# Reading a nanobody interface on a bacterial chitosanase

The target was a bacterial chitosanase, an enzyme that cleaves chitosan.

Target sequence: MKKWVSILMVMLVLLTGCSAHKQGTIKTGKLRATAFALVSSAENSTTDYPKQYAYIEDIGDGRGYTGGIIGFTSRTGDMFDVVRKYVELRPHHNGLVKYLSALKAVKGTDSHQGLGQPFEQAWQKAAHDKEFIAAQNAILNRQYLNVALRYARRDQLGPLGQYIYYDALVVHGPGTTHDKTSFQGIRRSAWRLAKTPAQGGDEGKYLNAFLDARTPIMKREKAHRDLSRLKVQRRLIREKKFNLQLPLRWTMYGDKYHLTEKDVLRLEKQSE

The site consisted largely of loops, with helix and strand residues alongside, and mixed exposed tyrosines with polar and charged groups. The binder was a 112-residue nanobody.

Starting design: EVQLVESGGGLVQAGGSLRLSCVASGIIFRNSRMAWYRQPPGNERDWVATIKHSDTKYADSVKGRFTVSRDNAKNTLYLQMNSLEPEDTATYYCWDRPNLIWGQGTLVTVSS

Backbone model:
């Protein structure tokens, strides 16, 4: 009886994993760390993305505090969601729990009421806790990564395509198919240019078509006009790095980056 | 190791000018998002200006009077402060976002 239940549980795990292992995924492990290092080179001029869990600042842009791995804000309420998740994961000896009411109250505003430097210091200290890292990862996964991976799975994209989709979703937001400047709108425009692998198309051709659809939108923004992010992605397609195979070398905004397996293992460990 | 060292603070009369410097070492400086902050006596630290590449942003209280710039050959961030007012009296800090590192600050005192 116990032996057969264990065999059944192993068979369930194997069955649930079958479709995912064919292409690999950036959801976890070395591929996640590789994809996040690529995005971080564009966003933060460093591949050392684990340092960003401690990030917290207000730059007077009307969003209140911006902090953490993907720039959660106090105005939008995703910073509140992170702290609430952290309290769920660490209900005792939690240095951020006392700020929950203030974070809820300031939603929709740029107010620091009940927050300020003590909150900033508590946020930075919390980033030493693996539960706080896990809380940030949970919100990031739910709002961005899992959304991008769902679309990549529908289109049957490997790890490079998953990274390209994730990068676009982070920059443009998920949006709708009718918003040509959003991720969904860009993806719809790309379908007019090439078939996805799910539709029987070549992955390299489709990914270049996606970048072609993204190019005019990137050109409209001063920060993106040199197209560095897209040049890196086209290089990886040209080099046939469809599984994000290490080592990787690229130039982002004029700076050269080199990512090895040793680097990725370190980054992975620092983000657990 | 990463270090930021501010200099150029001092005593200046209202209406005067100062140029602050922040020398950086141990970072990828050219594209780094860096900022100036200031802490007035007895108050919290306030954001002053941010630079990434050539893009700059300023707090409303300093727009038109302060200019942030950098010299990538010297790994140096600058804050040119013109038309100084007594309200500009503060310790000024350089900050590097990728490494989350602060300098030790340089004091600016504006007398009336």
């Amino acid at each position: 009886m116990k032996k057969w239940v264990s065999i059944l549980m192993v068979m369930l795990v194997l069955l649930t994993g079958c479709s995912a292992h064919k292409q690999g995924t950036i959801k976890t492990g070395k591929l996640r760390a590789t994809a996040f290092a690529l995005v971080s080179s564009a966003e933060n001029s460093t591949t050392d993305y684990p340092k960003q869990y401690a990030y917290i600042e207000d730059i007077g842009d009307g969003r209140g505090y911006t902090g953490g791995i993907i720039g959660f804000t106090s105005r939008t309420g995703d910073m509140f969601d992170v702290v609430r998740k952290y309290v769920e994961l660490r209900p005792h000896h939690n240095g951020l729990v006392k700020y929950l009411s203030a974070l809820k109250a300031v939603k929709g505003t740029d107010s620091h009421q009940g927050l300020g430097q003590p909150f900033e210091q508590a946020w930075q200290k919390a980033a030493h806790d693996k539960e706080f890292i896990a809380a940030q990862n949970a919100i990031l996964n739910r709002q961005y990564l899992n959304v991008a991976l769902r679309y990549a799975r529908r289109d049957q994209l490997g790890p490079l395509g998953q990274y390209i989709y994730y990068d676009a979703l982070v920059v443009h937001g998920p949006g709708t198919t009718h918003d040509k400047t959003s991720f969904q709108g860009i993806r719809r425009s790309a379908w007019r240019l090439a078939k996805t692998p799910a539709q029987g198309g070549d992955e390299g051709k489709y990914l270049n078509a996606f970048l072609d659809a993204r190019t005019p939108i990137m050109k409209r923004e001063k920060a993106h006009r040199d197209l560095s992010r897209l040049k890196v992605q086209r290089r990886l397609i040209r080099e046939k790095k469809f599984n994000l195979q290490l080592p990787l070398r690229w130039t982002m905004y004029g700076d050269k980056y080199h990512l090895t397996e040793k680097d990725v293992l370190r980054l992975e460990k620092q983000s657990e | 190791e990463v270090q930021l060292v501010e200099s150029g603070g001092g005593l200046v009369q209202a209406g005067g000018s100062l140029r602050l410097s922040c020398v950086a070492s141990g970072i990828i400086f050219r594209n780094s998002r860096m900022a100036w902050y200031r802490q007035p006596p007895g108050n919290e630290r306030d954001w002053v200006a941010t630079i990434k590449h050539s893009d700059t942003k300023y707090a409303d209280s300093v727009k038109g009077r302060f200019t942030v710039s950098r010299d990538n050959a010297k790994n140096t961030l600058y804050l040119q402060m013109n038309s100084l007012e007594p309200e500009d009296t503060a310790t000024y800090y350089c900050w590097d976002r990728p490494n989350l590192i602060w300098g030790q600050g340089t004091l600016v005192t504006v007398s009336s």

Numbering is sequential along each chain and follows no antibody scheme. All structures were predicted, and every outcome was computed from them rather than measured.

At the start, the nanobody's CDR1 lay against target Y253, G254 and D255, and CDR3 covered target T46, Q52 and Y55. Framework residues met target E57, I59 and G60, while CDR2 reached target K222. Each mutant was made from the best design so far, the baseline, and every substitution was in the nanobody.

## 1. T50N

Taken alone, T50N was predicted to bind about as tightly as the baseline. This CDR2 threonine only grazed target I59, and the more polar asparagine did the same. Framework E44 gained a hydrogen bond to the backbone of target Q117, without evident benefit. The starting design remained the baseline.

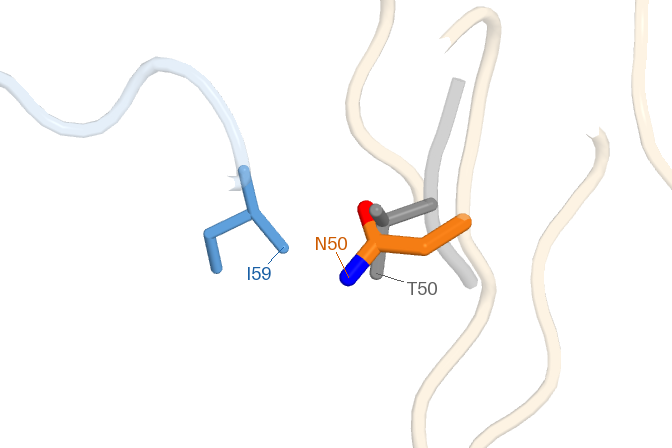
T50N beside target I59, with the old side chain gray, the new one orange and target residues blue. The close-ups each come from a single predicted structure, whose polar contacts are dashed; the text follows the consensus of the predictions, so the two can differ.

## 2. P98L

For this binder, P98L was neutral for predicted binding. The CDR3 proline had rested on target T46 and made a backbone hydrogen bond to target Q52. Leucine kept the packing but lost the bond, and nanobody I28 left target D255. The extra hydrophobic bulk apparently bought nothing, and it was not kept.

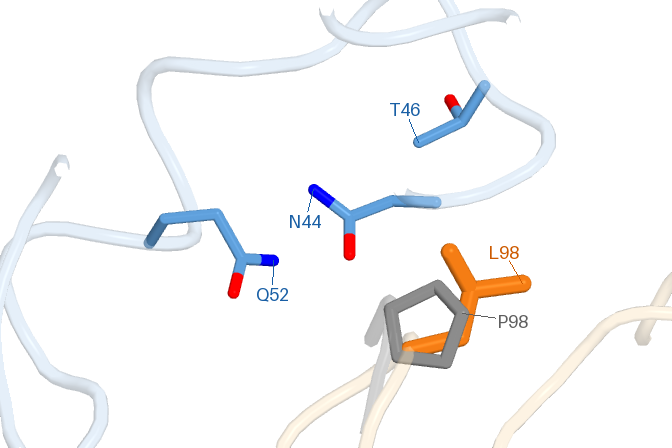
P98L with target N44, T46 and Q52.

## 3. P98A

With P98A, predicted affinity increased. Alanine preserved both the packing against target T46 and the backbone hydrogen bond to target Q52, so the contacts alone did not explain the gain. Removing the proline ring may have let CDR3 settle more comfortably, without the bulk that leucine brought. This mutant became the baseline.

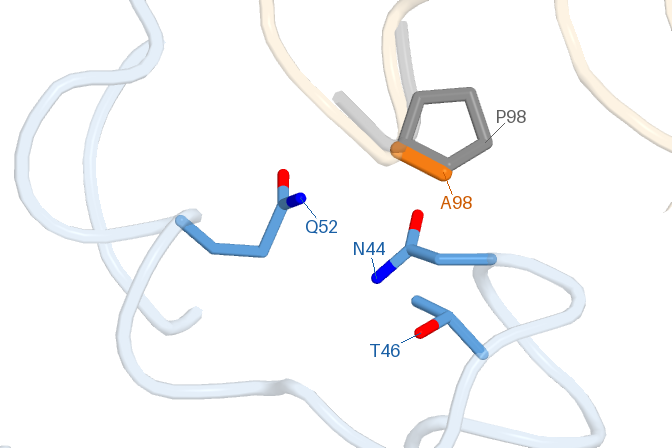
P98A with target N44, T46 and Q52.

## 4. K57E

Grafting K57E onto the baseline left its modelled grip essentially unchanged. The CDR2 lysine had lain against target D61, whereas glutamate made no lasting contact, as might be expected beside another acid. Elsewhere, nanobody E44, K52 and R97 gained contacts with target H112, A42 and N44, respectively. However, nanobody I28 left target D255 and Y257, and nanobody R30 lost its salt bridge to D255. These changes may have cancelled out, and the baseline stood.

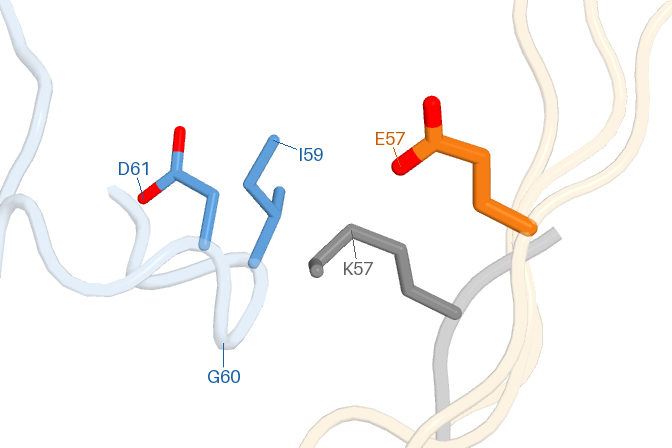
K57E with target I59, G60 and D61.

## 5. R30K, R33F and L100Y

Together, R30K, R33F and L100Y were predicted to bind far less tightly than the baseline. In CDR1, R30 had bonded to the backbone of target G254 and paired with target D255, while R33 brushed target Y55, E57 and I59. In CDR3, L100 had packed against target A54 and Y55.

The mutant had no reliable docked structure, so the new side chains could not be assessed. Losing a positive charge near target E57 or crowding target Y55 could have contributed, but no substitution could be singled out. None was kept.

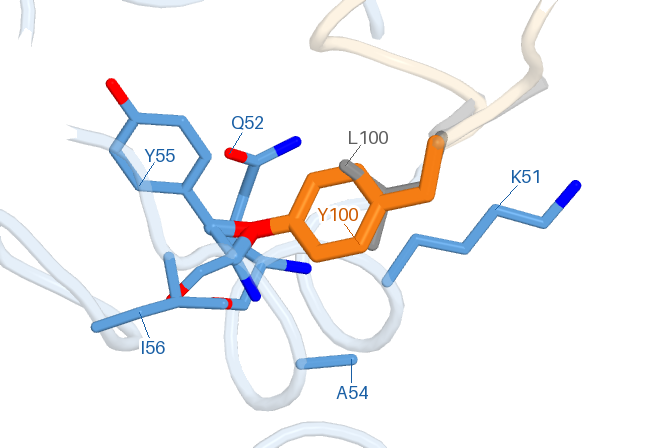
L100Y with target K51, Q52, A54, Y55 and I56.

## 6. S32W, K57Y and R97L

For this binder, S32W, K57Y and R97L severely hindered predicted binding. CDR1 S32 had just reached target S45, and CDR2 K57 had lain on target D61. CDR3 R97 had packed on target Y55 and hydrogen-bonded to target Q52 through both backbone and side chain.

Again, the nanobody could not be placed with confidence. Leucine cannot make side-chain hydrogen bonds, and tryptophan may have been too large for a serine's place, but these remained conjectures. The set was discarded.

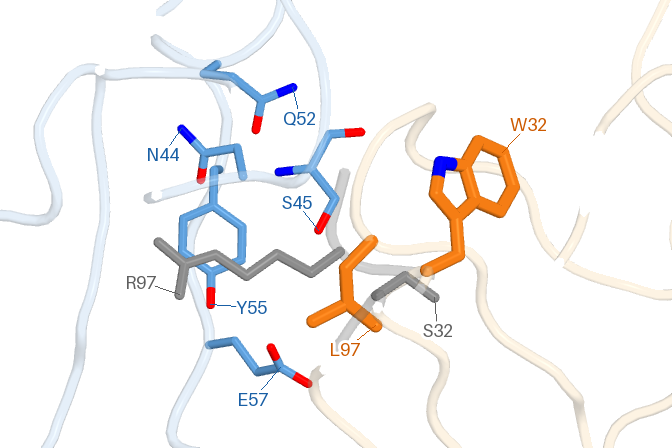
R97L and S32W with target N44, S45, Q52, Y55 and E57.

## 7. N31T, K57Y and W95Y

With N31T, K57Y and W95Y, expected affinity decreased. CDR1 N31 had packed against target Y253 and bonded to its backbone, whereas threonine held no stable contact. Tyrosine at nanobody position 57 gave up target D61 and only skimmed I59. In CDR3, W95 had spanned target Y55 and E57, but the smaller tyrosine ring reached only E57.

Framework Y37 gained packing on target E57, while nanobody I28 lost its packing and R30 its bond to target G254. The losses in CDR1 and CDR3 plausibly shared the blame, and the baseline was retained.

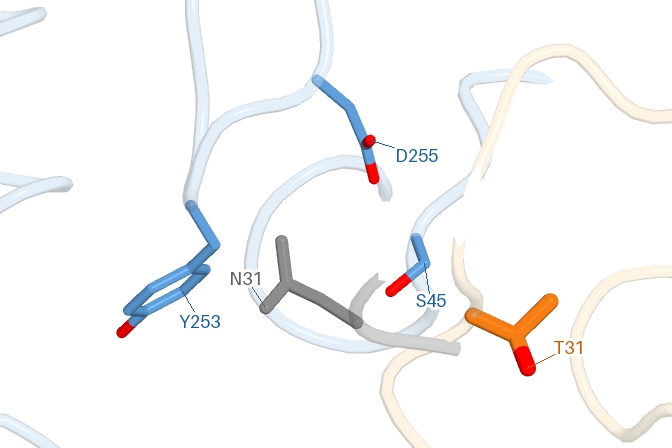
N31T with target S45, Y253 and D255.

## 8. I28V, D55E and A98L

Grafting I28V, D55E and A98L onto the baseline loosened its predicted grip. The shorter valine in CDR1 lost isoleucine's packing on target D255 and Y257. In CDR2, glutamate gave up aspartate's salt bridge to target K222 and merely brushed A223. Leucine in CDR3 again kept target T46 but lost the backbone bond to Q52, and nanobody R30 let go of target G254.

Since leucine at position 98 had only matched proline, it may have erased alanine's advantage, although this mutant did not isolate that effect. Nothing was carried forward.

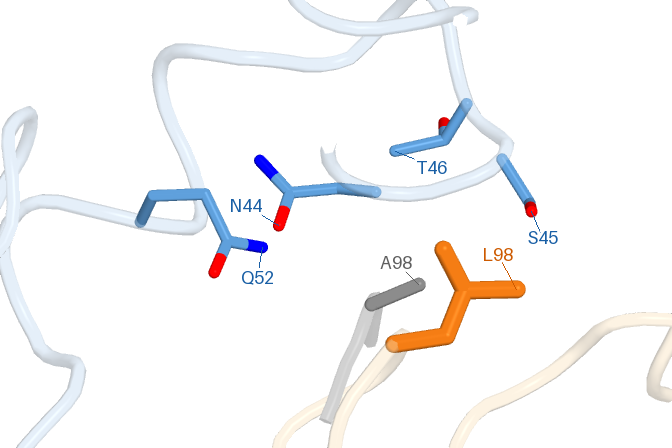
A98L with target N44, S45, T46 and Q52.

## 9. R30Y, N31D and L100Y

The mutant combining R30Y, N31D and L100Y was expected to bind much more weakly than the baseline. It replaced the CDR1 residues that held target Y253, G254 and D255, along with the CDR3 leucine on target A54 and Y55. No dependable pose emerged.

Removing a positive charge and adding a negative one near target D255 may have been repulsive. L100Y had also been present in mutant 5, which made it a suspect, though it was never tested alone. The baseline stayed.

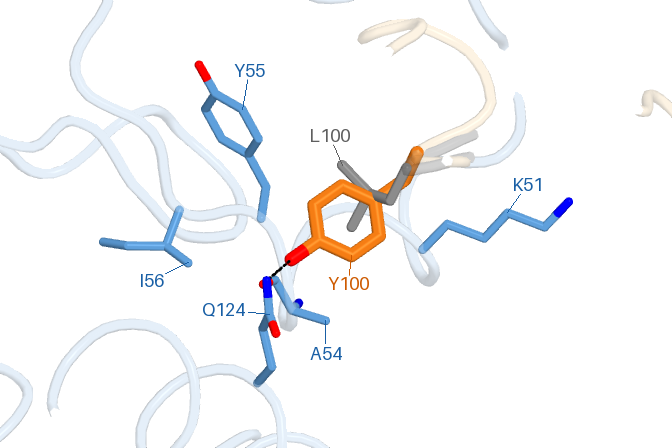
L100Y with target K51, A54, Y55, I56 and Q124.

## 10. A98R

For this binder, A98R strongly hindered modelled binding. Arginine packed on target S45 and T46, bonded to the S45 backbone and formed a salt bridge with target D255. However, alanine's backbone bond to target Q52 disappeared, as did the packing of nanobody I28 on target D255 and Y257. The long side chain probably intruded where CDR1 sat, at a cost its attractive new contacts could not repay. Alanine was retained.

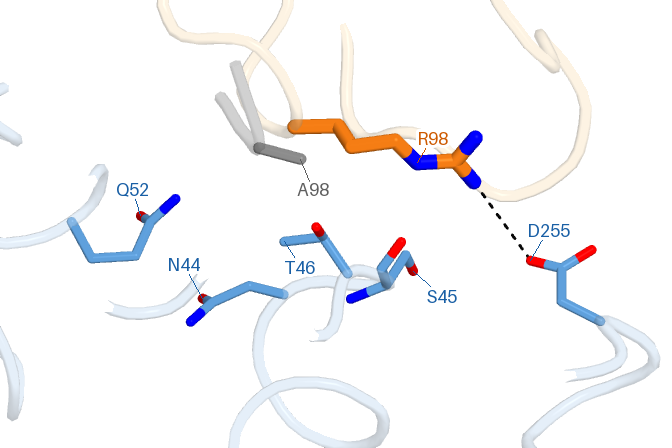
A98R with target N44, S45, T46, Q52 and D255.

## 11. R97K

With R97K, computed affinity rose. Lysine preserved the CDR3 arginine's hydrogen bonds to target Q52 and its packing on target Y55, and added a bond to target N44. Nanobody R33 also gained a hydrogen bond to target Y55, although A98 lost its backbone bond to Q52. The compact amine may have fitted between the target's amides better than the broad guanidinium group. R97K joined P98A in the baseline.

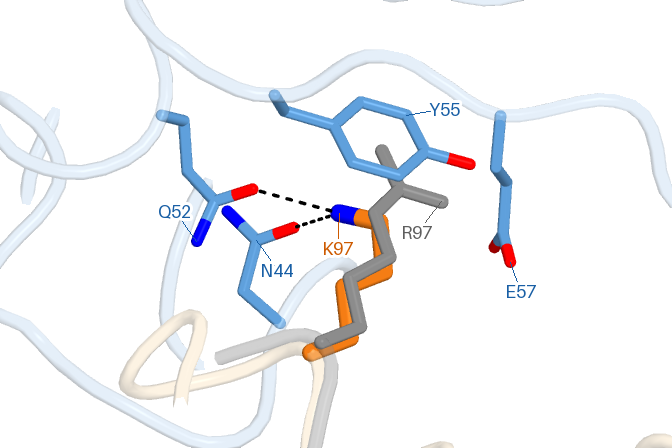
R97K with target N44, Q52, Y55 and E57.

## 12. D55E

Grafting D55E onto this baseline made little difference to its predicted grip. The CDR2 aspartate had packed against target K222 and formed a salt bridge with it, while the longer glutamate only brushed K222 and A223. That ion pair therefore seemed dispensable, perhaps because water competes well for exposed charges. The result also made D55E a less likely culprit in mutant 8. Aspartate stayed.

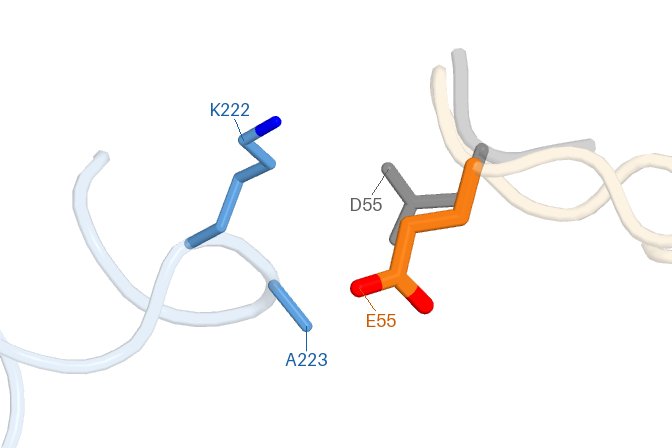
D55E with target K222 and A223.

## 13. R30N, S32G and K57E

Together, R30N, S32G and K57E were predicted to bind more tightly than the baseline. Asparagine at CDR1 position 30 kept the packing on target D255 and exchanged the salt bridge for a hydrogen bond to the backbone of target S45. Glycine at position 32 lightly touched target D255 as well as S45. In CDR2, glutamate lost lysine's glancing contacts with target I59 and D61.

The pose shifted. Nanobody N31 traded its packing on target Y253 for packing on D255, to which it bonded through both backbone and side chain. Nanobody R33 lost its bond to target Y55, and E44 left target Q117. K57E had been neutral on an earlier baseline, so the smaller CDR1 residues may have allowed a closer approach, but neither was tested separately. All three substitutions were carried forward.

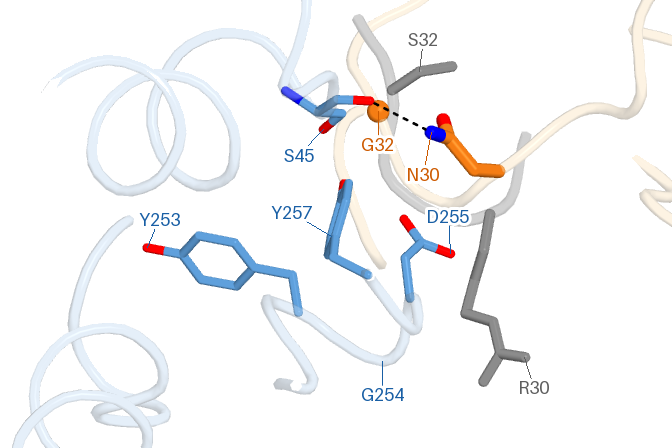
R30N and S32G with target S45, Y253, G254, D255 and Y257.

## 14. I28E

For this binder, I28E was computed to be binding-neutral. In the shifted pose, the CDR1 isoleucine had no persistent target contact, and glutamate found none either. A position away from the interface could apparently tolerate a charge. The baseline was unchanged.

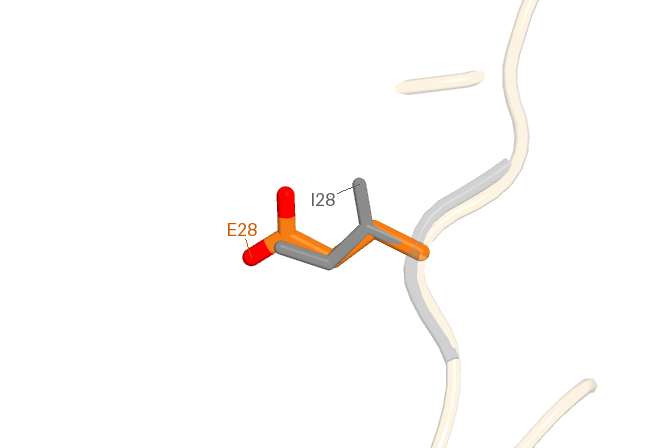
I28E, with no target residue close enough to be drawn.

## The best design and the target's preferences

Mutant 13 was the best overall, carrying R30N, S32G, K57E, R97K and P98A. Its modelled interface was confident, and its predicted binding was far better than that of the starting design.

Final design: EVQLVESGGGLVQAGGSLRLSCVASGIIFNNGRMAWYRQPPGNERDWVATIKHSDTEYADSVKGRFTVSRDNAKNTLYLQMNSLEPEDTATYYCWDKANLIWGQGTLVTVSS

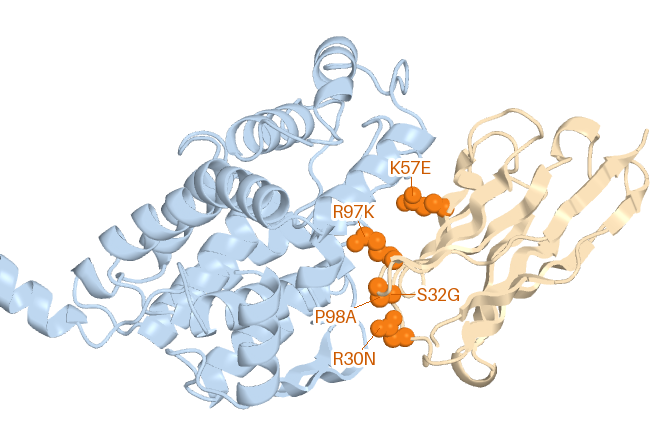
The whole final complex, with the target pale blue, the nanobody pale orange and side chains that differ from the start as orange spheres.

In CDR3, the predictions favored lysine at position 97, bonding to target N44 and Q52 while lying on Y55, and a small alanine at 98 against target T46. Nanobody W95 and L100 completed the nonpolar packing around target Y55. In CDR1, they favored neutral amides at 30 and 31, engaging target S45, Y253 and D255, accompanied by glycine at 32.

Nanobody R33 and Y37 supplied a positive charge and a hydroxyl for target E57, and W47 laid an aromatic face on target I59 and G60, though none was varied alone. Nanobody positions 50, 55 and 57, and eventually 28, tolerated the single substitutions tried.

The predictions argued most directly against a long, charged side chain at nanobody position 98. Less certainly, because the evidence came from combined substitutions, they disfavored aromatics at 30, 32, 33 and 100, leucine at 97, and replacing N31 or W95. Overall, they favored compact, well-placed side chains over added bulk or extra salt bridges.